# Substitutions in an antibody Fv designed against the meromycolate extension acyl carrier protein

The binder covered a largely helical face of the meromycolate extension acyl carrier protein of Mycobacterium tuberculosis, where exposed aliphatic side chains lay among acidic residues. All structures were computed, and every outcome rested on a structure predictor's rating of the interface, with no experimental test.

Target sequence: MPVTQEEIIAGIAEIIEEVTGIEPSEITPEKSFVDDLDIDSLSMVEIAVQTEDKYGVKIPDEDLAGLRTVGDVVAYIQKLEEENPEAAQALRAKIESENPDAVANVQARLEAESK

Starting Fv: VH: EVQLVESGGGLVQPGGSLRLSCAASGFTSRYNLFNWVRQAPGKGLEWVGEILIIGESDTTHYAESVKGRFTISRDDSKNSLYLQMNSLKTEDTAVYYCARQVVPGYDGDDDEPIFAPWGQGTTVTVSS VL: DIVMTQTPLSLSVTPGQPASISCKSSQSLLIGSGRIRFNWVLQKPGQSPQRLIYEASNRFSGVPDRFSGSGSGTDFTLKISRVEAEDVGVYYCMQLRSPKTFGQGTKLEIK

The predicted pose of the binder on its target:
């Protein structure tokens, strides 16, 4: 089973919270890392490193230049999952073992905000 | 072991251009954050700009005083950074330094945020 | 831009005596993760700037333990427990958010 959008948002939100302290409730797909979340350059590197580590990816330059929002990152990871089903299975197992509560937290935040 | 060497300074007239180089050796990280800092004669340190390198993607930020006139770039094959300075003004007269920030938790065994030792600087004089 | 204000701008100290330099930022430099976007830099006479303290309180390799830093929000202090002749120079605080900025510098002299 592929990793869901909600699971990826939860993982990204946890990384952003760990690096910057920004509450997961502020992390939605339309948020820009720089323009909306005001994340500094060192924090951007830390987030990129932790995201690549968590999802087992090396982000290509062509895709990196387009990753301005949380949603851009989510879409990139979903594309990787579609192109490599074996990596998607390994990634799902890793996410579930490391951050089970983060998924629930983001899902609750997204549901609350959509009202 | 980590070394930064600035070069390319000189005397230039107002309105002119000059390209500074920063040779960076001893770095193996895919992620790099470099800064240019200047010091006018008898004055304090002033941040000029930064380049954040993530793989082959570069993100730059500049101090307002140089925005639109200065451009930071790099050449991976030479392990070098450049500061292209256009439309130079007399107030751009300074010693220019480059400095690197190491990414915590990524580079090697040490998780400490380490600035590399600063370079020796290169002098730019803008005078008619 | 985050304004960095150093106090004093000049300090004259008898060798062996303590010194204290204050730096205040116009915004908090403590990010939510507990990391602190604040460094101290020393420029000795006729030399390039050199690294001194990172994340407000951590000495870079090779910095003597008579140097100590403190602070976590907007108020930062650099202390030298016993000033030595080699400590003369200008001390700058630096904030590392974006855009980066320096304080005005504190000149330390031996009297």
């Amino acid at each position: 089973m592929p990793v869901t959008q909600e699971e990826i948002i939860a993982g990204i939100a946890e990384i952003i919270e760990e690096v910057t302290g920004i509450e997961p409730s502020e992390i939605t797909p339309e948020k820009s890392f720089v323009d909306d979340l005001d994340i500094d350059s060192l924090s951007m590197v830390e987030i990129a490193v932790q995201t690549e580590d968590k999802y087992g990816v090396k982000i290509p330059d062509e895709d990196l230049a387009g990753l301005r929002t949380v949603g851009d990152v989510v879409a990139y990871i979903q594309k990787l999952e579609e192109e490599n089903p074996e990596a998607a299975q390994a990634l799902r197992a890793k996410i579930e073992s490391e951050n089970p509560d983060a998924v629930a937290n983001v899902q609750a935040r997204l549901e609350a905000e959509s009202k | 072991e980590v070394q930064l060497v600035e070069s390319g300074g000189g005397l230039v007239q107002p309105g002119g251009s000059l390209r500074l180089s920063c040779a960076a050796s001893g770095f193996t990280s895919r992620y790099n954050l470099f800064n240019w800092v200047r010091q006018a004669p008898g004055k304090g340190l002033e941040w000029v700009g930064e380049i954040l390198i993530i793989g082959e993607s570069d993100t730059t930020h500049y101090a307002e005083s140089v925005k639109g006139r200065f451009t930071i770039s790099r050449d991976d094959s030479k392990n070098s950074l450049y500061l292209q300075m256009n439309s130079l003004k007399t107030e751009d007269t300074a010693v220019y330094y480059c400095a690197r920030q190491v990414v915590p938790g990524y580079d090697g065994d040490d998780d400490e945020p380490i600035f590399a030792p600063w370079g020796q600087g290169t002098t730019v004089t803008v005078s008619s | 831009d985050i304004v960095m204000t150093q106090t004093p701008l000049s300090l004259s100290v008898t060798p062996g005596q303590p010194a204290s330099i204050s730096c205040k930022s116009s915004q908090s430099l403590l990010i939510g993760s507990g990391r602190i976007r604040f460094n101290w830099v020393l420029q000795k006479p006729g030399q390039s700037p050199q690294r001194l303290i990172y994340e407000a309180s951590n000495r870079f390799s090779g910095v003597p333990d008579r140097f100590s830093g403190s602070g976590s929000g907007t108020d930062f202090t650099l202390k030298i427990s016993r000033v030595e002749a080699e400590d003369v120079g200008v001390y700058y605080c630096m904030q590392l958010r974006s855009p980066k900025t320096f304080g005005q510098g504190t000149k330390l002299e031996i009297k």

Binder residues are marked HC (heavy chain) or LC (light chain), and unmarked residues belong to the target. Numbering is sequential along each chain and follows no antibody scheme.

In the starting model, HC Tyr31, HC Leu33, HC Leu52, HC Val103 and HC Tyr106 covered a hydrophobic patch formed by Leu42, Val45 and Val49. On one side, CDR-H2 reached Asp61 and Leu64, and HC Arg30 paired with Glu52. On the other, CDR-L1 met Val19 and Thr20, and LC Arg37 paired with Asp40 and Glu46. Each mutant was made from, and compared with, the best design so far, termed the incumbent.

## HC Ile54→Met + HC Ser57→Gly

This mutant outperformed the starting design in silico by a wide margin and became the incumbent. Both original side chains had rested against Leu64. HC Met54 instead lay loosely among Met44, Ala48, Asp61 and Leu64, HC Gly57 grazed Ala65, and HC Val103 gained contact with Leu42. A more flexible CDR-H2 may have let the Fv settle better, although neither substitution was tested alone.

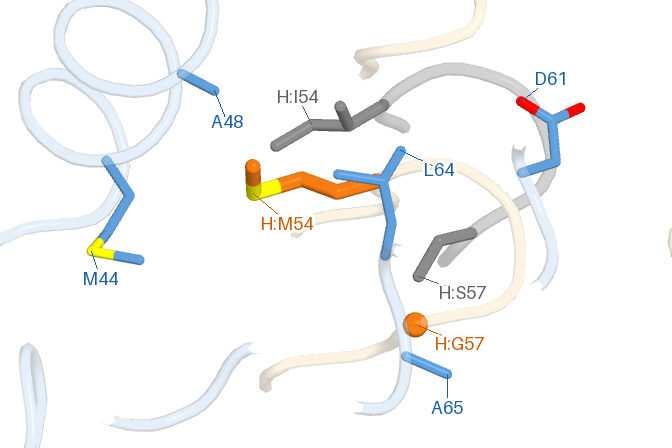
HC Ile54→Met + HC Ser57→Gly, with old side chains in gray, new ones in orange, and target Met44, Ala48, Asp61, Leu64 and Ala65 in blue. Dashes in these pictures mark polar contacts in a single prediction; the discussion ignores those that don't recur across predictions.

## HC Glu56→Tyr

Tyrosine at this CDR-H2 position was predicted to be strongly deleterious. It kept the backbone hydrogen bond to Asp61, added contact with Ala65 and removed a negative charge near Glu62, so the local contacts did not explain the result. Farther away, LC Gly32 lost its backbone hydrogen bond to Thr20.

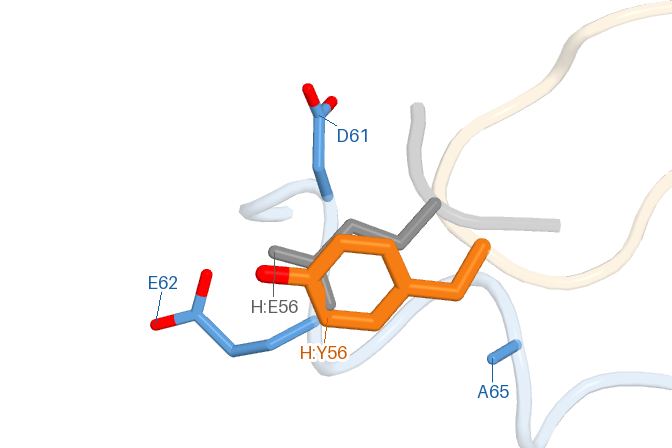
HC Glu56→Tyr beside target Asp61, Glu62 and Ala65.

## LC Gly32→Pro + LC Arg35→Tyr + LC Ser98→Leu

The combination came out level in the prediction and was not retained. In CDR-L1, proline traded the Thr20 hydrogen bond for packing against Val19 and Thr20, while tyrosine replaced a salt bridge to Glu46 with simple contact. The CDR-L3 leucine leaned on Asp40. Added packing may have offset the lost polar interactions.

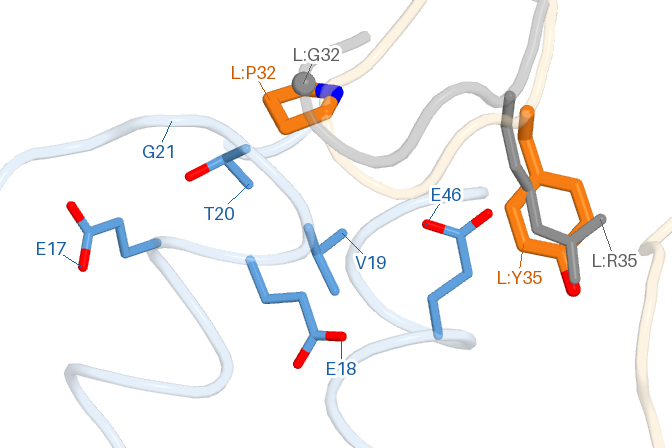
LC Gly32→Pro + LC Arg35→Tyr near target Val19, Thr20 and Glu46, with the old binder superposed on the new pose.

## HC Glu56→Tyr + HC Gly105→Phe

This pair was far inferior by the score. The complex could not be modelled reliably, so no contacts were assigned to either new residue. The tyrosine had already been costly alone, and phenylalanine in CDR-H3 did not rescue it.

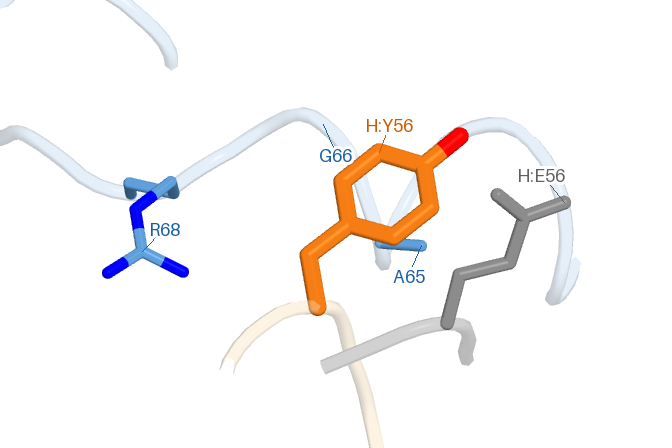
HC Glu56→Tyr with target Ala65, Gly66 and Arg68, with the old binder superposed on the new pose.

## HC Gln101→Glu + LC Ile31→Met + LC Gly32→Pro

The triple mutant was predicted to bind more tightly, and all three substitutions were carried forward. LC Pro32 gave up the backbone hydrogen bond to sit against Thr20 and Gly21. LC Ser33 gained a backbone hydrogen bond with Glu18, and LC Arg37 recovered the Glu46 salt bridge seen in the starting design. LC Met31 remained peripheral, and HC Glu101 touched Leu42 less than glutamine had. Proline may have shaped CDR-L1 favorably, but its contribution was not isolated, and its earlier combination had been neutral.

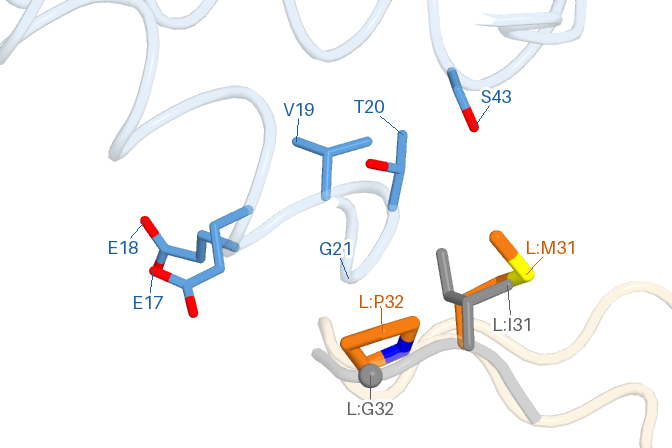
LC Ile31→Met + LC Gly32→Pro near target Glu18, Val19, Thr20, Gly21 and Ser43, with the old binder superposed on the new pose.

## HC Gly105→Phe

Alone, this substitution was predicted to be neutral, and the incumbent stood. Glycine had made no consistent contact, whereas phenylalanine reached Val45 and Glu46. However, LC Arg35 and LC Arg37 both lost salt bridges to Glu46, which may have cancelled the benefit.

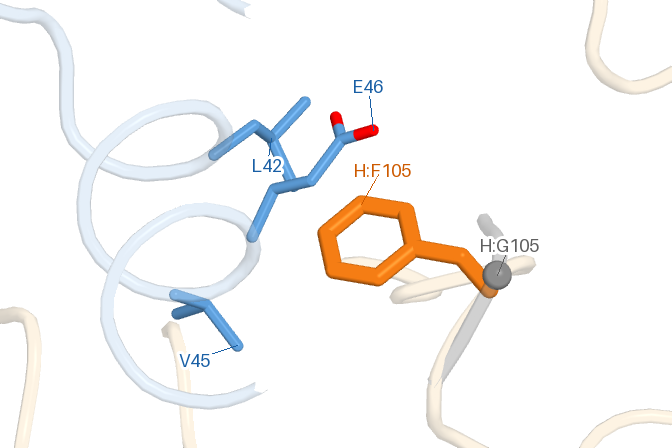
HC Gly105→Phe beside target Leu42, Val45 and Glu46.

## HC Val103→Ile

Isoleucine came out ahead in the prediction and entered the incumbent. This CDR-H3 residue contacted Leu42 and Val45 both before and after the change. The extra methylene probably filled the space over the hydrophobic patch more completely while preserving a β-branched shape. The gain came even though HC Met54 loosened from Leu64.

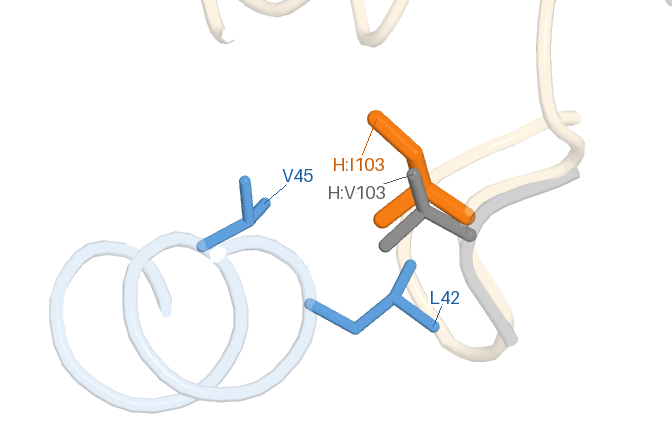
HC Val103→Ile against target Leu42 and Val45.

## HC Leu52→Phe + HC Gly57→Ile + LC Arg97→His

The mutant matched the incumbent in silico and was set aside. HC Phe52 kept Ser41 and Val45 but lost Met44, while HC Ile57 added packing against Leu64 and Ala65. LC His97, like arginine, only skimmed Asp40. Greater bulk in CDR-H2 thus brought no net gain in this combination.

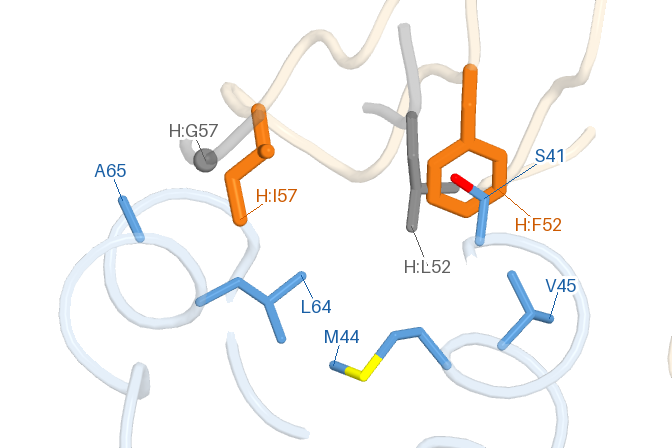
HC Leu52→Phe + HC Gly57→Ile with target Ser41, Met44, Val45, Leu64 and Ala65.

## LC Phe38→Leu + LC Ser98→Leu

The prediction was essentially unchanged, and neither substitution was kept. LC position 38 had no stable target contact with either side chain. LC Leu98 made fuller contact with Asp40, but a carboxylate offers leucine little, and HC Tyr31 lost its hydrogen bond to Glu52.

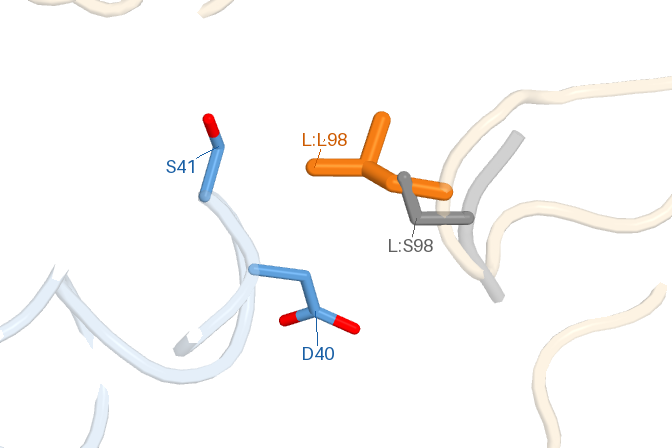
LC Ser98→Leu near target Asp40 and Ser41.

## HC Met54→Ile + HC Phe115→Ser + LC Arg37→His

This mutant underperformed slightly in silico. Histidine stayed against Leu42 but lost arginine's salt bridges to Asp40 and Glu46 and its hydrogen bond to Ser43. HC Ile54 restored packing with Leu64, and HC position 115 remained out of steady contact. New contacts from HC Thr59 and HC His61 to Val34 may have softened the loss.

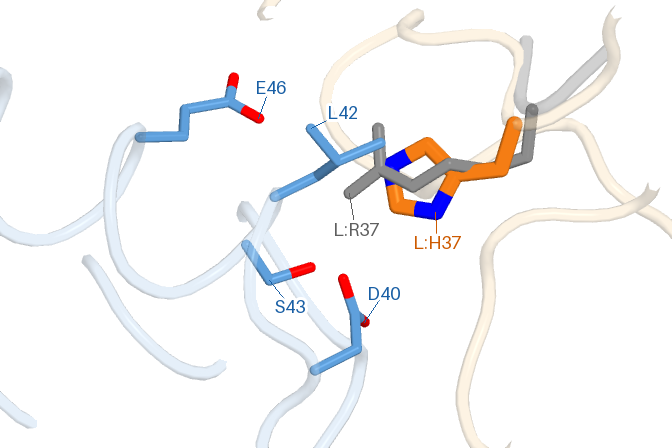
LC Arg37→His among target Asp40, Leu42, Ser43 and Glu46.

## HC Gly55→Arg + LC Pro32→Lys + LC Ser33→Val

Much weaker binding was predicted for this mutant. The new contacts looked favorable: HC Arg55 paired with Asp61, LC Lys32 paired with Glu17, and LC Val33 kept the backbone bond to Glu18. However, proline's packing against Thr20 and Gly21 disappeared, and HC Tyr31 withdrew from Ala48 and Val49. Replacing glycine and proline may have disturbed the loops more than exposed salt bridges could repay.

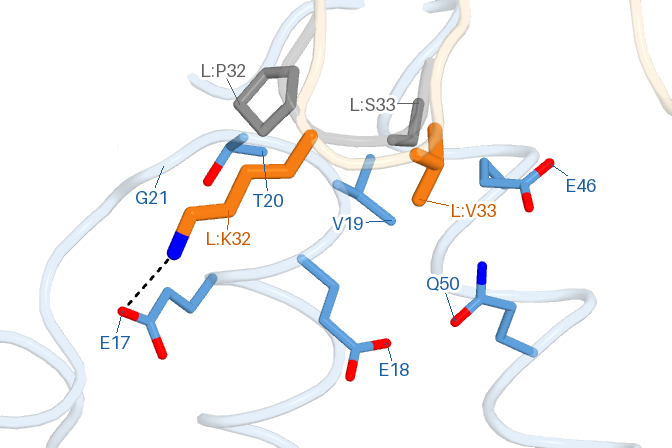
LC Pro32→Lys + LC Ser33→Val near target Glu17, Glu18, Val19, Thr20 and Gly21.

## HC Glu56→Ser + LC Arg37→Tyr

The pair came out behind in the prediction. Serine hydrogen-bonded to the backbone of Asp61, Glu62 and Ala65 and removed the like-charge approach to Glu62. Tyrosine preserved contacts with Leu42 and Ser43 but could not form arginine's salt bridges, which was the likelier source of the decline.

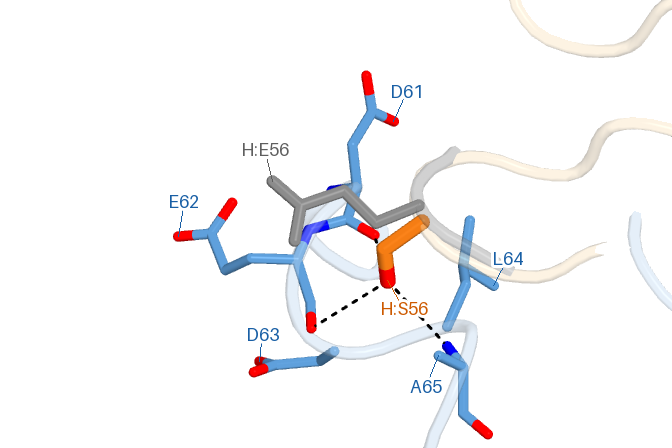
HC Glu56→Ser beside target Asp61, Glu62 and Ala65.

## HC Arg30→Thr + HC Glu50→His + HC Leu52→Val

Together these substitutions were predicted to be severely deleterious. Threonine replaced salt bridges to Glu52 and Asp61 with hydrogen bonds to Lys58 and Asp61. Histidine lost glutamate's hydrogen bond to Ser41, and the shorter valine no longer reached Met44 or Val45. The penalty could not be apportioned among these losses.

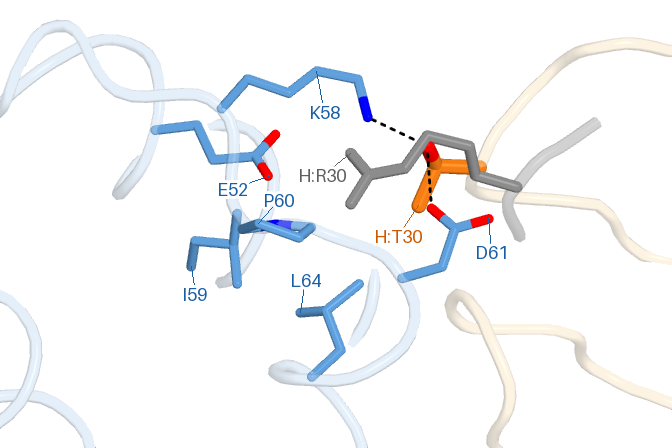
HC Arg30→Thr with target Glu52, Lys58, Ile59 and Asp61.

## HC Tyr31→Phe + HC Glu56→Tyr + LC Arg35→His

By the score, this mutant was inferior. Lacking the hydroxyl, HC Phe31 lost the hydrogen bond to Glu52, and it left Ala48 and Val49 while keeping Val45. LC His35 gained a hydrogen bond to Glu46. HC Tyr56 retained contact with Asp61 and Glu62, but its earlier penalty meant that the decline could not be assigned to phenylalanine.

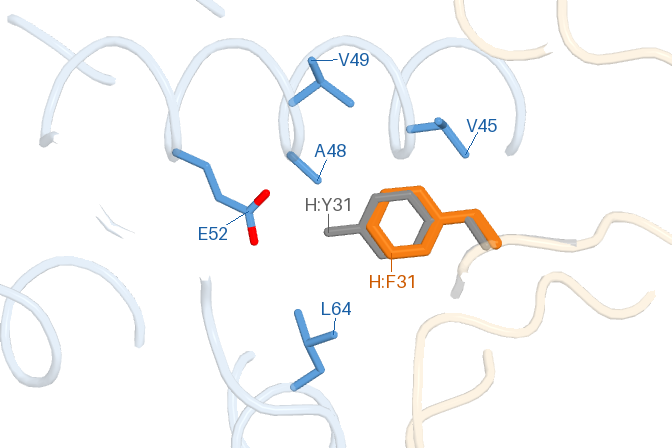
HC Tyr31→Phe near target Val45, Ala48, Val49 and Glu52.

## LC Arg35→His + LC Arg37→Leu

The double mutant was predicted to bind more weakly. Leucine made none of the polar contacts of LC Arg37 and only brushed Leu42. A hydrogen bond from LC His35 to Glu46 apparently did not make up for removing positive charge beside an acidic surface.

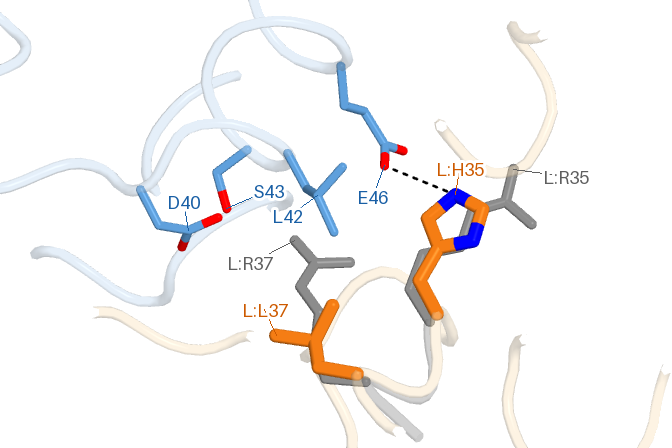
LC Arg35→His + LC Arg37→Leu with target Asp40, Leu42, Ser43 and Glu46.

## HC Glu56→Gly + HC Ile103→Val + LC Arg37→Tyr

This combination underperformed the incumbent in silico. Glycine kept only the backbone bond to Asp61, valine reversed the earlier favorable enlargement over Leu42 and Val45, and tyrosine again forfeited the salt bridges to Asp40 and Glu46. Each could have contributed.

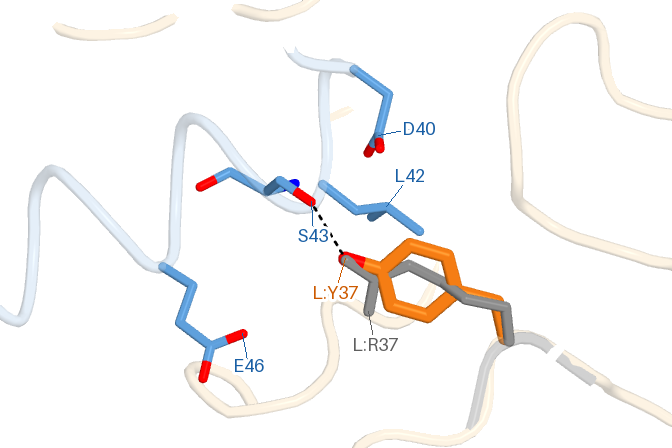
LC Arg37→Tyr among target Asp40, Leu42, Ser43 and Glu46.

## LC Met31→Arg + LC Ser98→Asn

The pair was predicted to be neutral and was not adopted. LC Arg31 gained a hydrogen bond to the Thr20 backbone, while LC Asn98 made only glancing contact with Asp38 and Asp40. LC Arg37 lost its salt bridge to Asp40, possibly balancing the gain.

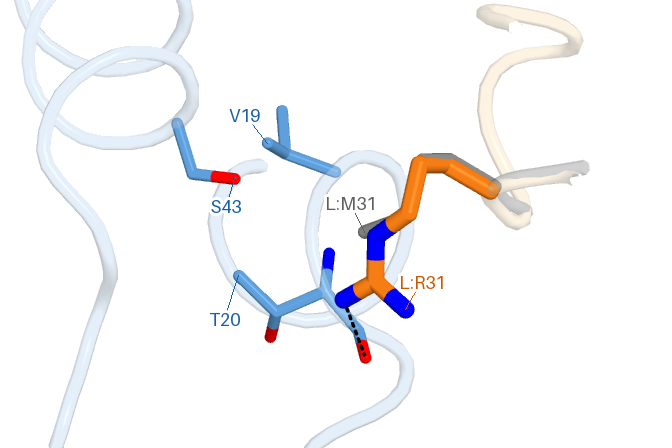
LC Met31→Arg near target Val19, Thr20 and Ser43.

## HC Arg30→Asn

Asparagine was equivalent by the score, so arginine remained. The substitution removed salt bridges to Glu52 and Asp61 and a hydrogen bond to the Ile59 backbone, but also took a positive charge away from Lys58. Arginine's attractions may have been largely offset by that repulsion and by the cost of desolvation.

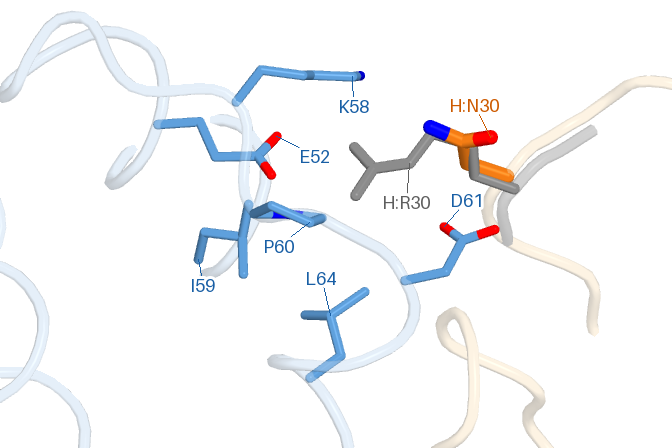
HC Arg30→Asn with target Glu52, Lys58, Ile59 and Asp61.

## LC Arg37→Ile

This single mutant came out behind in the prediction. Isoleucine lost the interactions with Asp40, Glu46 and Ser43 and scarcely reached Leu42, while HC Tyr31 also lost its bond to Glu52. With the position isolated, the result supported the inference that this site favored a long, positively charged side chain.

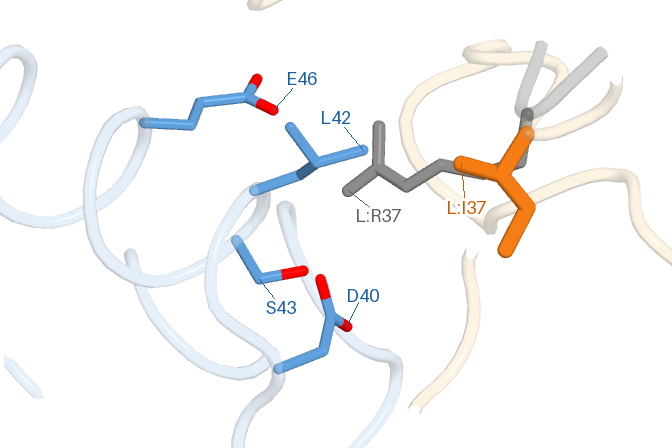
LC Arg37→Ile among target Asp40, Leu42, Ser43 and Glu46.

## Final design and preferences of the target

The best design carried HC Ile54→Met + HC Ser57→Gly + HC Gln101→Glu + HC Val103→Ile + LC Ile31→Met + LC Gly32→Pro. It was far superior to the starting Fv by the score, and its interface was predicted with confidence.

Final Fv: VH: EVQLVESGGGLVQPGGSLRLSCAASGFTSRYNLFNWVRQAPGKGLEWVGEILIMGEGDTTHYAESVKGRFTISRDDSKNSLYLQMNSLKTEDTAVYYCAREVIPGYDGDDDEPIFAPWGQGTTVTVSS VL: DIVMTQTPLSLSVTPGQPASISCKSSQSLLMPSGRIRFNWVLQKPGQSPQRLIYEASNRFSGVPDRFSGSGSGTDFTLKISRVEAEDVGVYYCMQLRSPKTFGQGTKLEIK

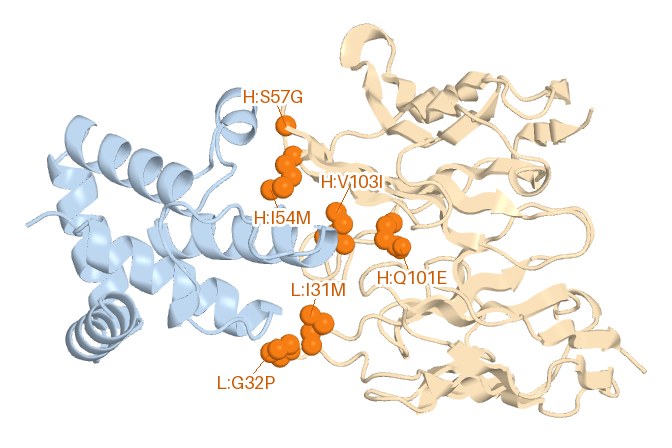
The final complex, with the target in pale blue, the binder in pale orange and side chains that differ from the start as orange spheres.

The predictions favored close hydrophobic coverage of Leu42, Met44, Val45, Ala48 and Val49, supplied by HC Tyr31, HC Leu33, HC Leu52, HC Tyr106 and HC Ile103, where isoleucine was preferred to valine. Beside this patch they favored arginine at LC position 37, spanning Asp40, Ser43 and Glu46. Hydrogen bonds from HC Glu50 to Ser41 and from HC Tyr31 to Glu52 persisted in the best design, although their value was not isolated. HC Met54 with HC Gly57, and LC Pro32, were likewise supported only within combinations.

The predictions disfavored tyrosine at HC position 56 and every mutant that replaced LC Arg37. Large penalties also accompanied the combination that altered HC Glu50 and HC Leu52 and the one that put basic residues in place of HC Gly55 and LC Pro32. Extra bulk at HC position 105 or LC position 98 brought no evident benefit, and the salt bridges of HC Arg30 appeared dispensable. Overall, the models favored a well-filled hydrophobic center with a precisely placed positive charge beside it over additional contacts at the rim.